Designing an antibody Fv against a DUF1902 domain-containing protein

The target is a DUF1902 domain-containing protein from Candidatus Kaiserbacteria.

Target sequence: MNTFEKGTVKILLYKDTESGVWYGSALEFNLTVDGDDREVVFLELSRAIKDYIVSAREIGSAALLNQEADPDLLALWYAHSENRALATPSPYTPYLAGTESIAHG

Starting Fv, with heavy chain (HC) and light chain (LC) each numbered sequentially: VH: EVQLVESGGGLVQPGGSLRLSCAASGYTFSIFYTHWVRQAPGKGLEWVGYNRVYGSTINYNEKFKGRFTISSDKSKNTAYLQMNSLRAEDTAVYYCSRSFLEILPTYWGQGTLVTVSS VL: DIQMTQSPSSLSASVGDRVTITCRASQAIDDELAWYQQKPGKAPKLLIYSASSLFTGVPSRFSGSGSGTDFTLTISSLQPEDFATYYCQELYSLPITFGQGTKVEIK

Here is the predicted structure of the unmutated complex.
Amino acid sequence: MNTFEKGTVKILLYKDTESGVWYGSALEFNLTVDGDDREVVFLELSRAIKDYIVSAREIGSAALLNQEADPDLLALWYAHSENRALATPSPYTPYLAGTESIAHG
Amino acid sequence: EVQLVESGGGLVQPGGSLRLSCAASGYTFSIFYTHWVRQAPGKGLEWVGYNRVYGSTINYNEKFKGRFTISSDKSKNTAYLQMNSLRAEDTAVYYCSRSFLEILPTYWGQGTLVTVSS
Amino acid sequence: DIQMTQSPSSLSASVGDRVTITCRASQAIDDELAWYQQKPGKAPKLLIYSASSLFTGVPSRFSGSGSGTDFTLTISSLQPEDFATYYCQELYSLPITFGQGTKVEIK
Repeated sequence: MNTFEKGTVKILLYKDTESGVWYGSALEFNLTVDGDDREVVFLELSRAIKDYIVSAREIGSAALLNQEADPDLLALWYAHSENRALATPSPYTPYLAGTESIAHG
Repeated sequence: EVQLVESGGGLVQPGGSLRLSCAASGYTFSIFYTHWVRQAPGKGLEWVGYNRVYGSTINYNEKFKGRFTISSDKSKNTAYLQMNSLRAEDTAVYYCSRSFLEILPTYWGQGTLVTVSS
Repeated sequence: DIQMTQSPSSLSASVGDRVTITCRASQAIDDELAWYQQKPGKAPKLLIYSASSLFTGVPSRFSGSGSGTDFTLTISSLQPEDFATYYCQELYSLPITFGQGTKVEIK
């Protein structure tokens, strides 16, 4: 699975449909950031992923890079990436479902 | 580079109030715990509490609950410690510390001195 | 709350000596213990976490051992820059508690 120098993490950029708040999540890290501006949230998520990987390396825990994802977010990720509807409605509107590479340096 | 800079310490009379600041840089402030730890002159370390912006998590050492309030401002990457009803025994250097795990203060600021005396 | 008791309270040693500091928890805490170094006028620095895991950038002359209630920090060959006070901290529960400290003085 993921190491400190190699792997990928699923990323999801989404909005709470009722509140309008934006979220960015790294699924196998169970890491989420939020904000009012979609582009700022995406930038913050990118920075948070780097900080998270560095911190996991500092304490020698590859397990923190290979957590079980929230099943509702994972379902939303697959549905959006495959252009499919969910079996049940989500309170979130997805905008981006992609991956981020784990690389040393 | 991870940096934390405490400020706001000084001389205050018993019964007074003071707000300490912890300005953070070089990391994503919102996803790390910020701890407050104090050290009375010539004494050991005493945990005050922590918070984290992500998850809106706050915990206090019960010894200080009701007199001390921890908060933060994500837009300024700054944590705060509001201290009320100060007593002489609150005289200490106050540190803030970044923690990736909930209970492992890892990177520390240089501290700010609070002196409570008449 | 967990009480952390360090011994000795202070010690004097020469450069090159092997130095051992102990920490006892009032209850079993598995391997959930950290060690910090603090030099006069400076903030603490993390040395060891999870009883024996060396934090990044810490010299290999520092080592930790123990589990349950009894833990040891060892400096295999004391250097002049190791003059400091050392604290243990349990990572087991809230509130976070520290030992009272061990001051290491260079002869």

Every structure and every effect on binding described here comes from computation, not experiment.

Candidate 1. The edit is histidine in place of HC Phe32, in CDR-H1. In summary, it is predicted to be a large setback. Phenylalanine rests against Asp51 and Ser55 on a target helix, whereas the histidine variant cannot be placed reliably on the target. A smaller, more polar ring may cover this surface less well. Phe32 stays.

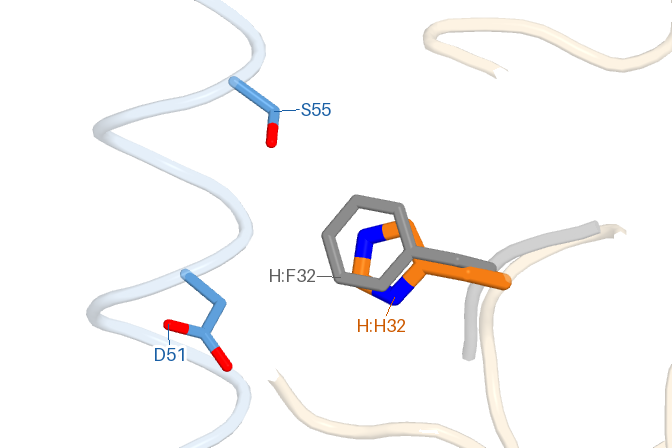
Histidine in place of HC Phe32, overlaid on the earlier pose near target Asp51 and Ser55, with the old side chain gray, the new one orange and target residues blue. In every panel, a dashed line is a polar contact in that particular model; the text follows the consensus of the predictions, so the two can differ.

Candidate 2. Judged against the best design so far, isoleucine in place of HC Thr28, in CDR-H1, confers greatly diminished predicted binding. Threonine touches target Ala48 and hydrogen bonds to Asp51 through both backbone and side chain. With isoleucine, the binding arrangement becomes uncertain. Isoleucine keeps the branched shape but adds bulk and lacks a hydroxyl, probably a poor trade beside a carboxylate. The edit is dropped.

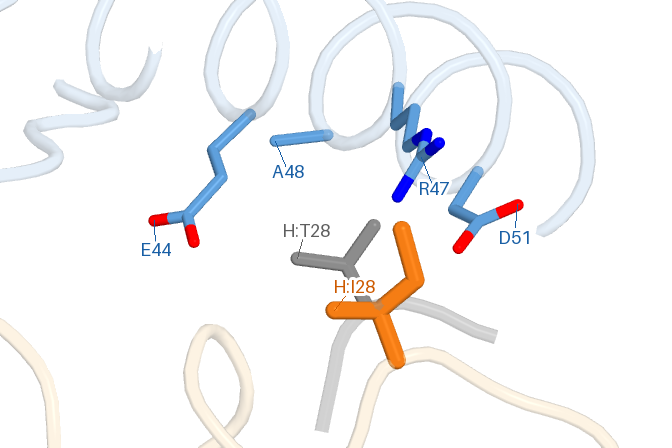
Isoleucine in place of HC Thr28, with target Glu44, Arg47, Ala48 and Asp51.

Candidate 3. There is reason to expect that tyrosine in place of HC Leu101, in CDR-H3, makes binding much weaker. Leucine makes a nonpolar contact with target Ile59, and no dependable complex emerges once it is replaced. A long, flat ring may not fit where the compact aliphatic side chain does. Leu101 is retained.

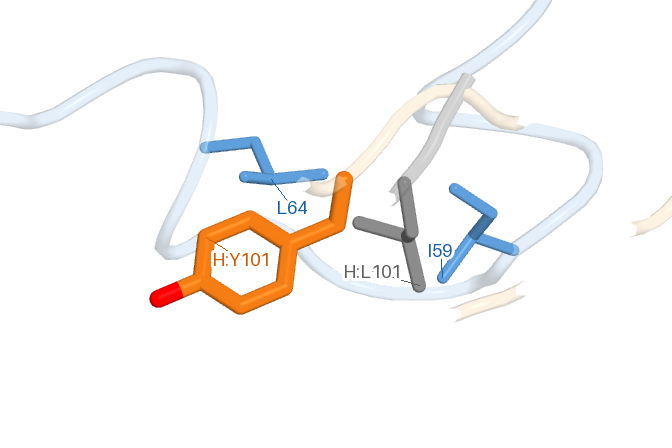
Tyrosine in place of HC Leu101, with target Ile59 and Leu64.

Candidate 4. With lysine in place of HC Ile103, also in CDR-H3, the binder is predicted to bind more tightly. Neither residue makes a lasting contact with the target, so the contacts do not explain the gain. Lysine might suit a solvent-facing position or complement the target's acidic groups from a distance, but both ideas are conjecture. This candidate becomes the best design so far.

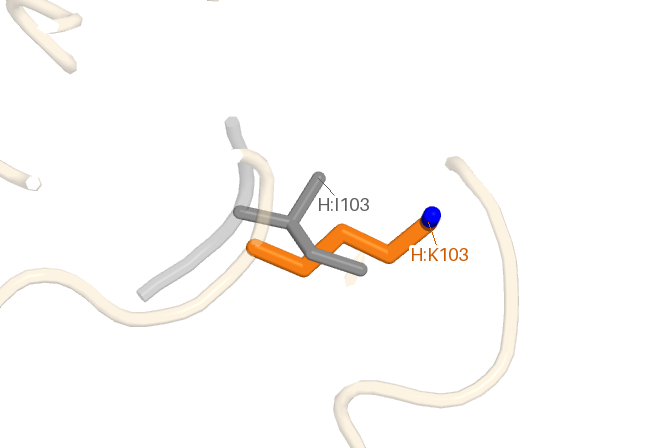
Lysine in place of HC Ile103, with no target residue near enough to be drawn.

Candidate 5. Arginine in place of HC Phe100, in CDR-H3, amounts to a large predicted setback. Phenylalanine lies against target Tyr52, Ser55, Ala56, Ile59 and Leu64, a mostly hydrophobic patch of helical residues. The arginine variant has no well-defined position on the target. Burying a charged group in such a patch would cost it its bound water with little in return, which plausibly accounts for the loss. Phe100 stays.

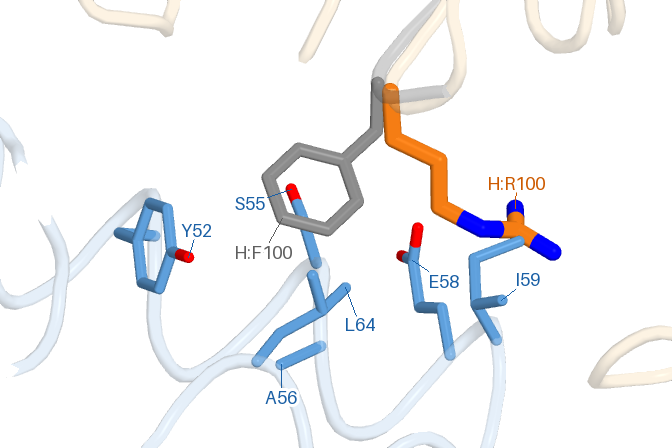
Arginine in place of HC Phe100, overlaid on the earlier pose among target Tyr52, Ser55, Ala56, Glu58, Ile59 and Leu64.

Candidate 6. Relative to the best design so far, aspartate in place of HC Tyr27, in CDR-H1, sharply reduces predicted binding. Tyr27 hydrogen bonds to target Arg47 through its backbone, while the aspartate variant yields no trustworthy model of the complex. Aspartate has the same backbone atoms, so that bond alone does not explain the result. The ring may instead help hold the loop in shape. The edit is discarded.

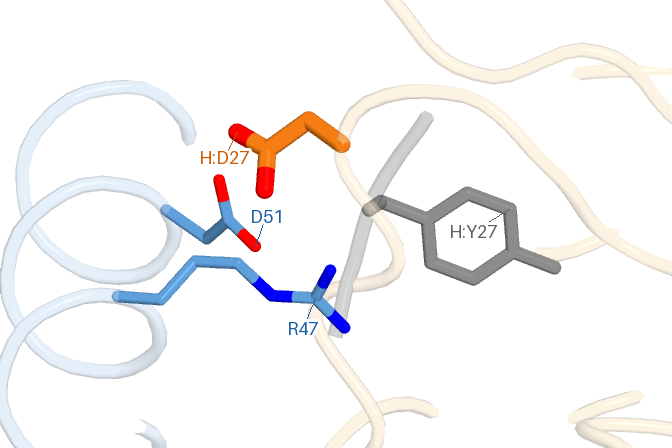
Aspartate in place of HC Tyr27, overlaid on the earlier pose near target Arg47 and Asp51.

Candidate 7. Phenylalanine in place of HC Leu101 is expected to make binding much weaker. Leucine's contact with target Ile59 again gives way to an uncertain complex. Since phenylalanine has no hydroxyl, polarity is unlikely to be the whole reason for the earlier result with tyrosine. Both outcomes suggest that an aromatic ring has the wrong size or shape here. Leucine remains.

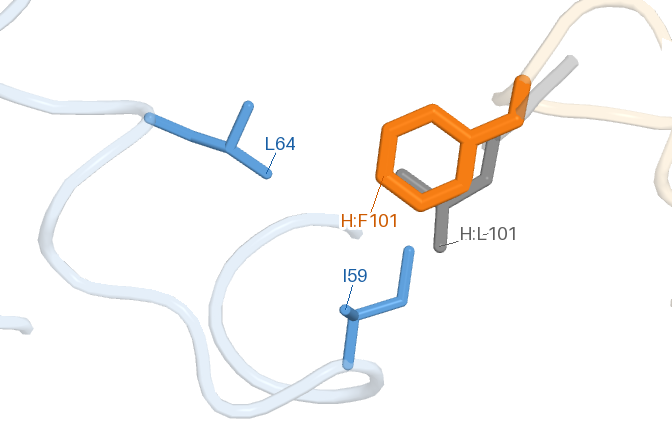
Phenylalanine in place of HC Leu101, with target Ile59 and Leu64.

Candidate 8. With threonine in place of LC Tyr49, a framework residue, the binder likely binds about as before, according to the prediction. Tyrosine leans on target Ile59 and hydrogen bonds to the backbone of Glu58 and Ile59, whereas the shorter threonine only grazes Ile59. Elsewhere, HC Tyr54 loses its hydrogen bond to the backbone of target Asn30. That these losses matter so little suggests that the binder depends mainly on other contacts. The edit is not carried forward.

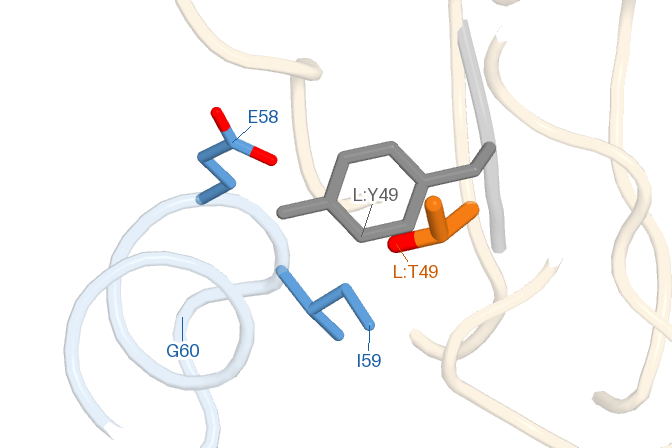
Threonine in place of LC Tyr49, with target Glu58, Ile59 and Gly60.

Candidate 9. For aspartate in place of HC Phe100, the prediction is a severe setback. The ring that spans target Tyr52, Ser55, Ala56, Ile59 and Leu64 is replaced by a short, charged side chain, and the binder's placement becomes unreliable. Charges of both signs now give the same outcome, which points to a need for broad nonpolar contact with this patch. Phe100 is kept.

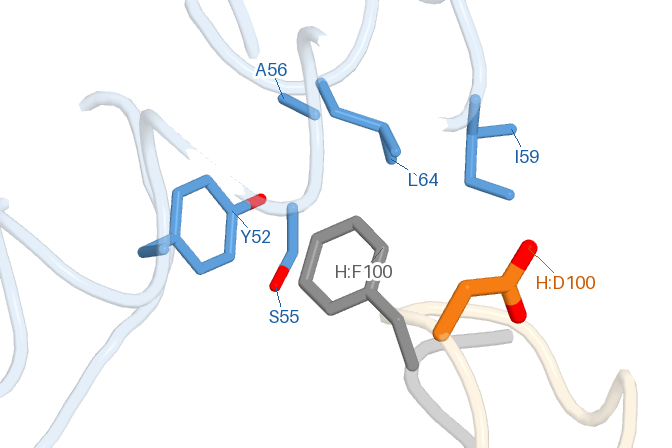
Aspartate in place of HC Phe100, overlaid on the earlier pose among target Tyr52, Ser55, Ala56, Ile59 and Leu64.

Candidate 10. Compared with the best design so far, leucine in place of HC Tyr27 confers far poorer predicted binding. The parent has the backbone hydrogen bond to target Arg47, but the variant settles into no convincing arrangement. Leucine is uncharged and hydrophobic, so aspartate's charge cannot be the common cause. The loop may depend on tyrosine's particular shape, although the target contacts do not establish this. Tyr27 stays.

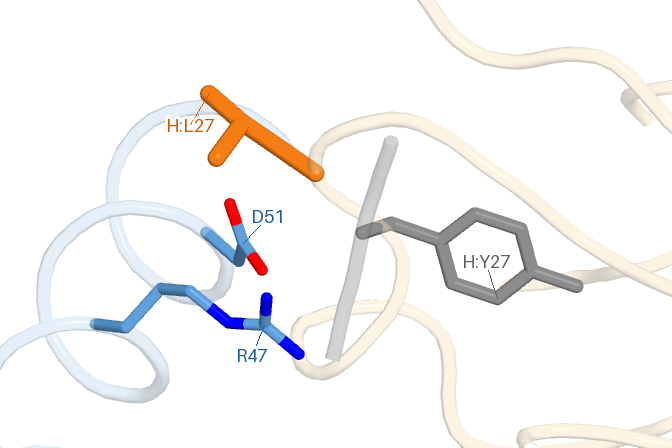
Leucine in place of HC Tyr27, overlaid on the earlier pose near target Arg47 and Asp51.

Candidate 11. There are grounds to expect that glutamine in place of HC Thr28 makes binding much weaker. Threonine fits against target Ala48 while hydrogen bonding to Asp51, and with glutamine the complex can no longer be modelled with confidence. Glutamine can donate hydrogen bonds too, but from the end of a longer, more flexible side chain. Together with the isoleucine result, this suggests that the position needs a small residue with its donor close to the backbone. Thr28 is retained.

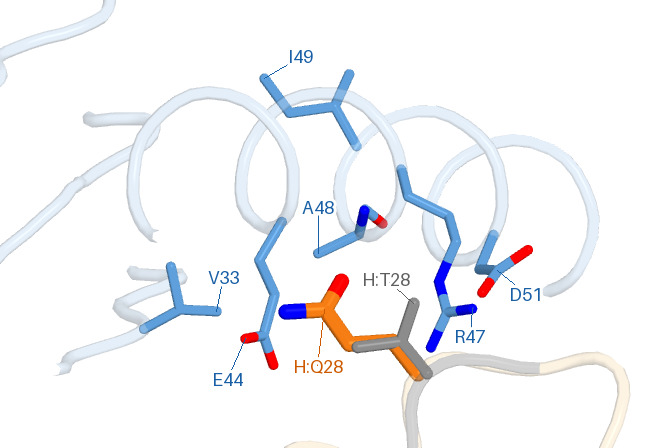
Glutamine in place of HC Thr28, with target Val33, Glu44, Arg47, Ala48, Ile49 and Asp51.

Candidate 12. With tyrosine in place of HC Phe32, the binder likely binds tighter, by the prediction. The ring keeps phenylalanine's contacts with target Asp51 and Ser55, and the residue now also hydrogen bonds to Ser55 and to the backbone of Asp51. The added hydroxyl appears to find polar partners without sacrificing the ring's fit. Histidine, by contrast, offers polarity but changes the ring itself. Tyr32 joins Lys103 in the best design so far.

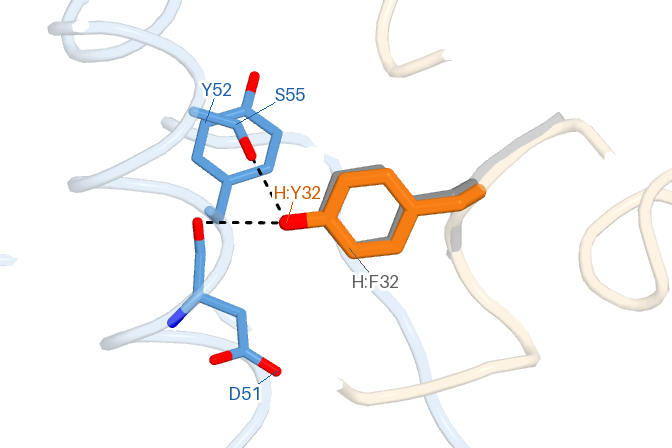
Tyrosine in place of HC Phe32, with target Asp51, Tyr52 and Ser55.

Candidate 13. Glutamine in place of HC Tyr54, in CDR-H2, amounts to a large predicted improvement. Both residues hydrogen bond to the backbone of Asn30 on a target strand, but tyrosine rests against target Thr32 and glutamine against the neighboring Leu31. A slimmer, flexible side chain may follow the strand more comfortably while keeping the polar contact. So modest a shift does not fully explain the size of the gain. Gln54 is carried forward with Tyr32 and Lys103.

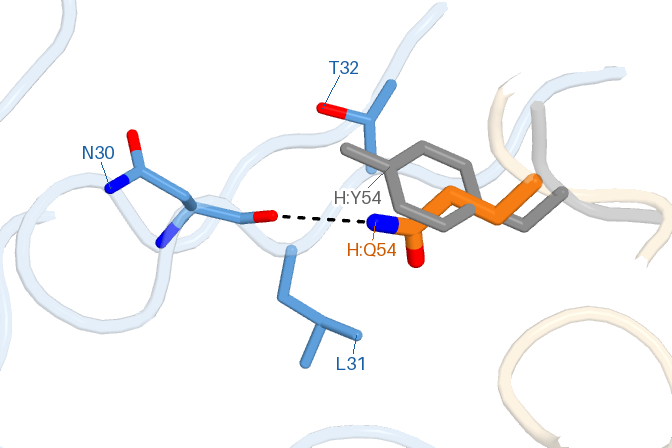
Glutamine in place of HC Tyr54, with target Asn30, Leu31 and Thr32.

Candidate 14. Set against the best design so far, valine in place of HC Ile31, in CDR-H1, greatly diminishes predicted binding. Isoleucine touches both target Leu31, on a strand, and target Ala48, on a helix. Valine, one carbon smaller, keeps the first contact and loses the second. The extra reach seems necessary to bridge the two surfaces, showing how even a conservative edit can be costly. HC Ile31 stays.

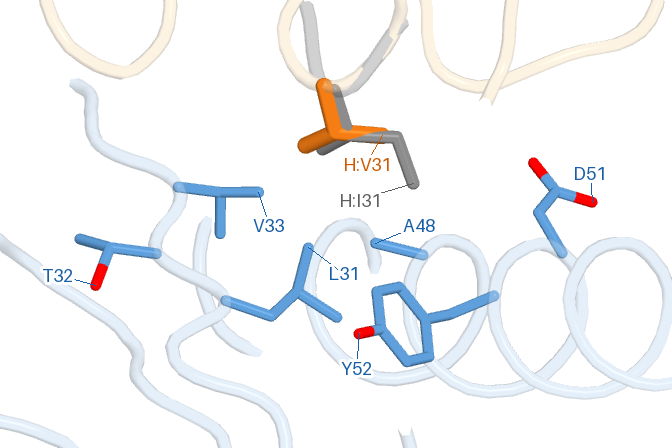
Valine in place of HC Ile31, with target Leu31, Thr32, Val33, Ala48, Asp51 and Tyr52.

Candidate 15. Glycine in place of HC Tyr27 is expected to make binding much weaker. In the current design, tyrosine only brushes target Arg47 and Asp51, yet removing its side chain leaves the binder without a dependable placement. Such faint contacts hardly explain the loss. As with aspartate and leucine, a reasonable inference is that CDR-H1 loses support, and glycine's flexibility could add to the problem. The edit is dropped.

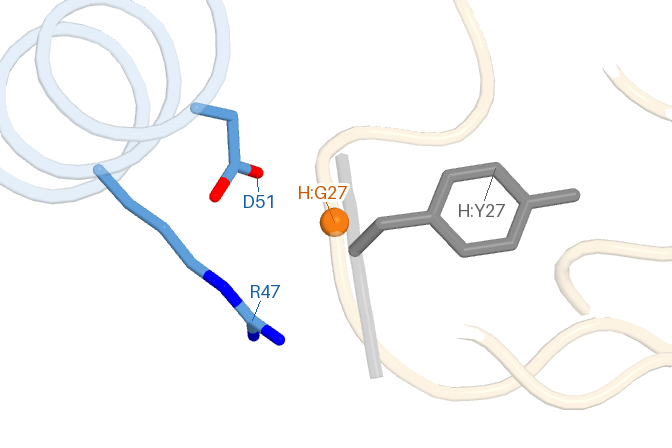
Glycine in place of HC Tyr27, overlaid on the earlier pose near target Arg47 and Asp51.

Candidate 16. With lysine in place of LC Tyr49, the binder is predicted to bind much as before. Both residues lie against target Ile59 and hydrogen bond to its backbone. Lysine's hydrocarbon stem and terminal amine can evidently stand in for the ring and hydroxyl in the model. Since threonine is also neutral with far less contact, this position probably contributes little. Tyr49 remains.

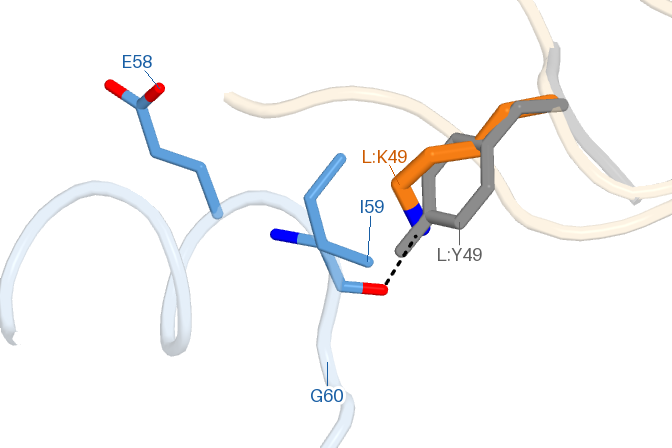
Lysine in place of LC Tyr49, with target Glu58, Ile59 and Gly60.

Candidate 17. The verdict on leucine in place of HC Tyr32 is a large predicted setback. Tyrosine both covers and hydrogen bonds to target Asp51 and Ser55, while the leucine variant gives no reliable complex. The missing hydroxyl is unlikely to be the whole cause, because phenylalanine supports a well-defined interface without one. The residues tried here suggest that a six-membered aromatic ring provides the fit and a hydroxyl improves on it. Tyr32 is kept.

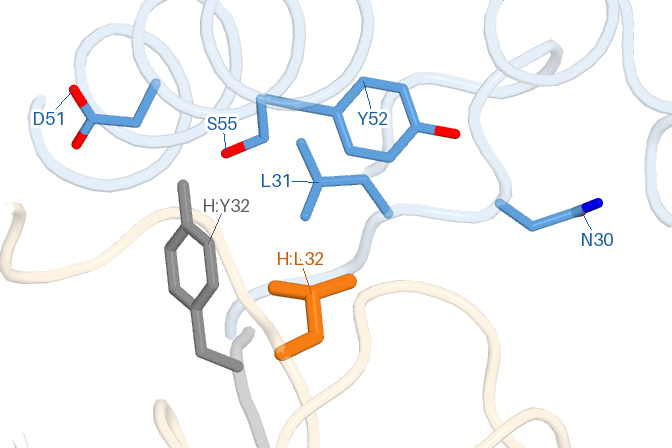
Leucine in place of HC Tyr32, with target Asn30, Leu31, Asp51, Tyr52 and Ser55.

The best design overall is candidate 13, which carries tyrosine in place of HC Phe32, glutamine in place of HC Tyr54 and lysine in place of HC Ile103. It is predicted to bind far better than the starting Fv, and its interface is modelled with confidence.

Final sequence: VH: EVQLVESGGGLVQPGGSLRLSCAASGYTFSIYYTHWVRQAPGKGLEWVGYNRVQGSTINYNEKFKGRFTISSDKSKNTAYLQMNSLRAEDTAVYYCSRSFLEKLPTYWGQGTLVTVSS VL: DIQMTQSPSSLSASVGDRVTITCRASQAIDDELAWYQQKPGKAPKLLIYSASSLFTGVPSRFSGSGSGTDFTLTISSLQPEDFATYYCQELYSLPITFGQGTKVEIK

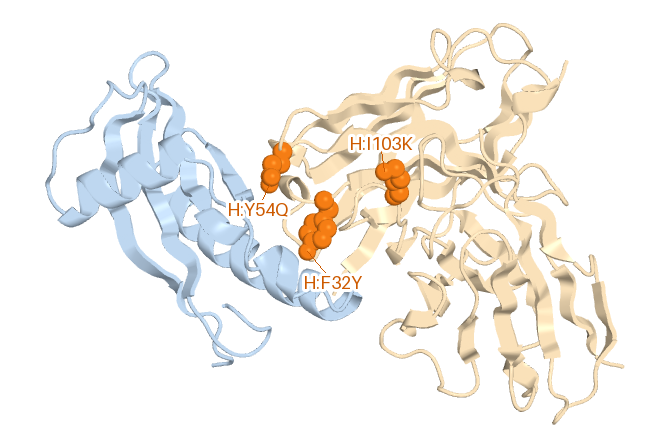
The whole final complex, with the target pale blue, the binder pale orange and the side chains that differ from the start shown as orange spheres.

Against this target, the predictions favor a binder that fits closely along the helical surface from Ala48 to Ile59 and reaches the nearby strand. In CDR-H3, they favor phenylalanine at HC 100 for the hydrophobic patch around target Tyr52, Ala56, Ile59 and Leu64, and leucine at HC 101 against target Ile59. In CDR-H1, they favor a small hydroxyl-bearing threonine at HC 28 for target Asp51, isoleucine at HC 31 to span target Leu31 and Ala48, and tyrosine at HC 32 to cover and hydrogen bond to target Asp51 and Ser55. On the strand, glutamine is preferred to tyrosine at HC 54, beside target Asn30 and Leu31.

Two preferences are not explained by direct contact: tyrosine at HC 27 and lysine over isoleucine at HC 103. LC 49 accepts tyrosine, threonine or lysine about equally. The final model also has HC Lys74 forming salt bridges with target Asp34 and Glu44, and HC Tyr107 and LC Phe55 contacting target Glu58, but no candidate tests their importance.

The predictions disfavor a charge at HC 100, an aromatic ring at HC 101, bulkier residues at HC 28, a shorter side chain at HC 31, histidine or leucine at HC 32, and loss of the tyrosine at HC 27.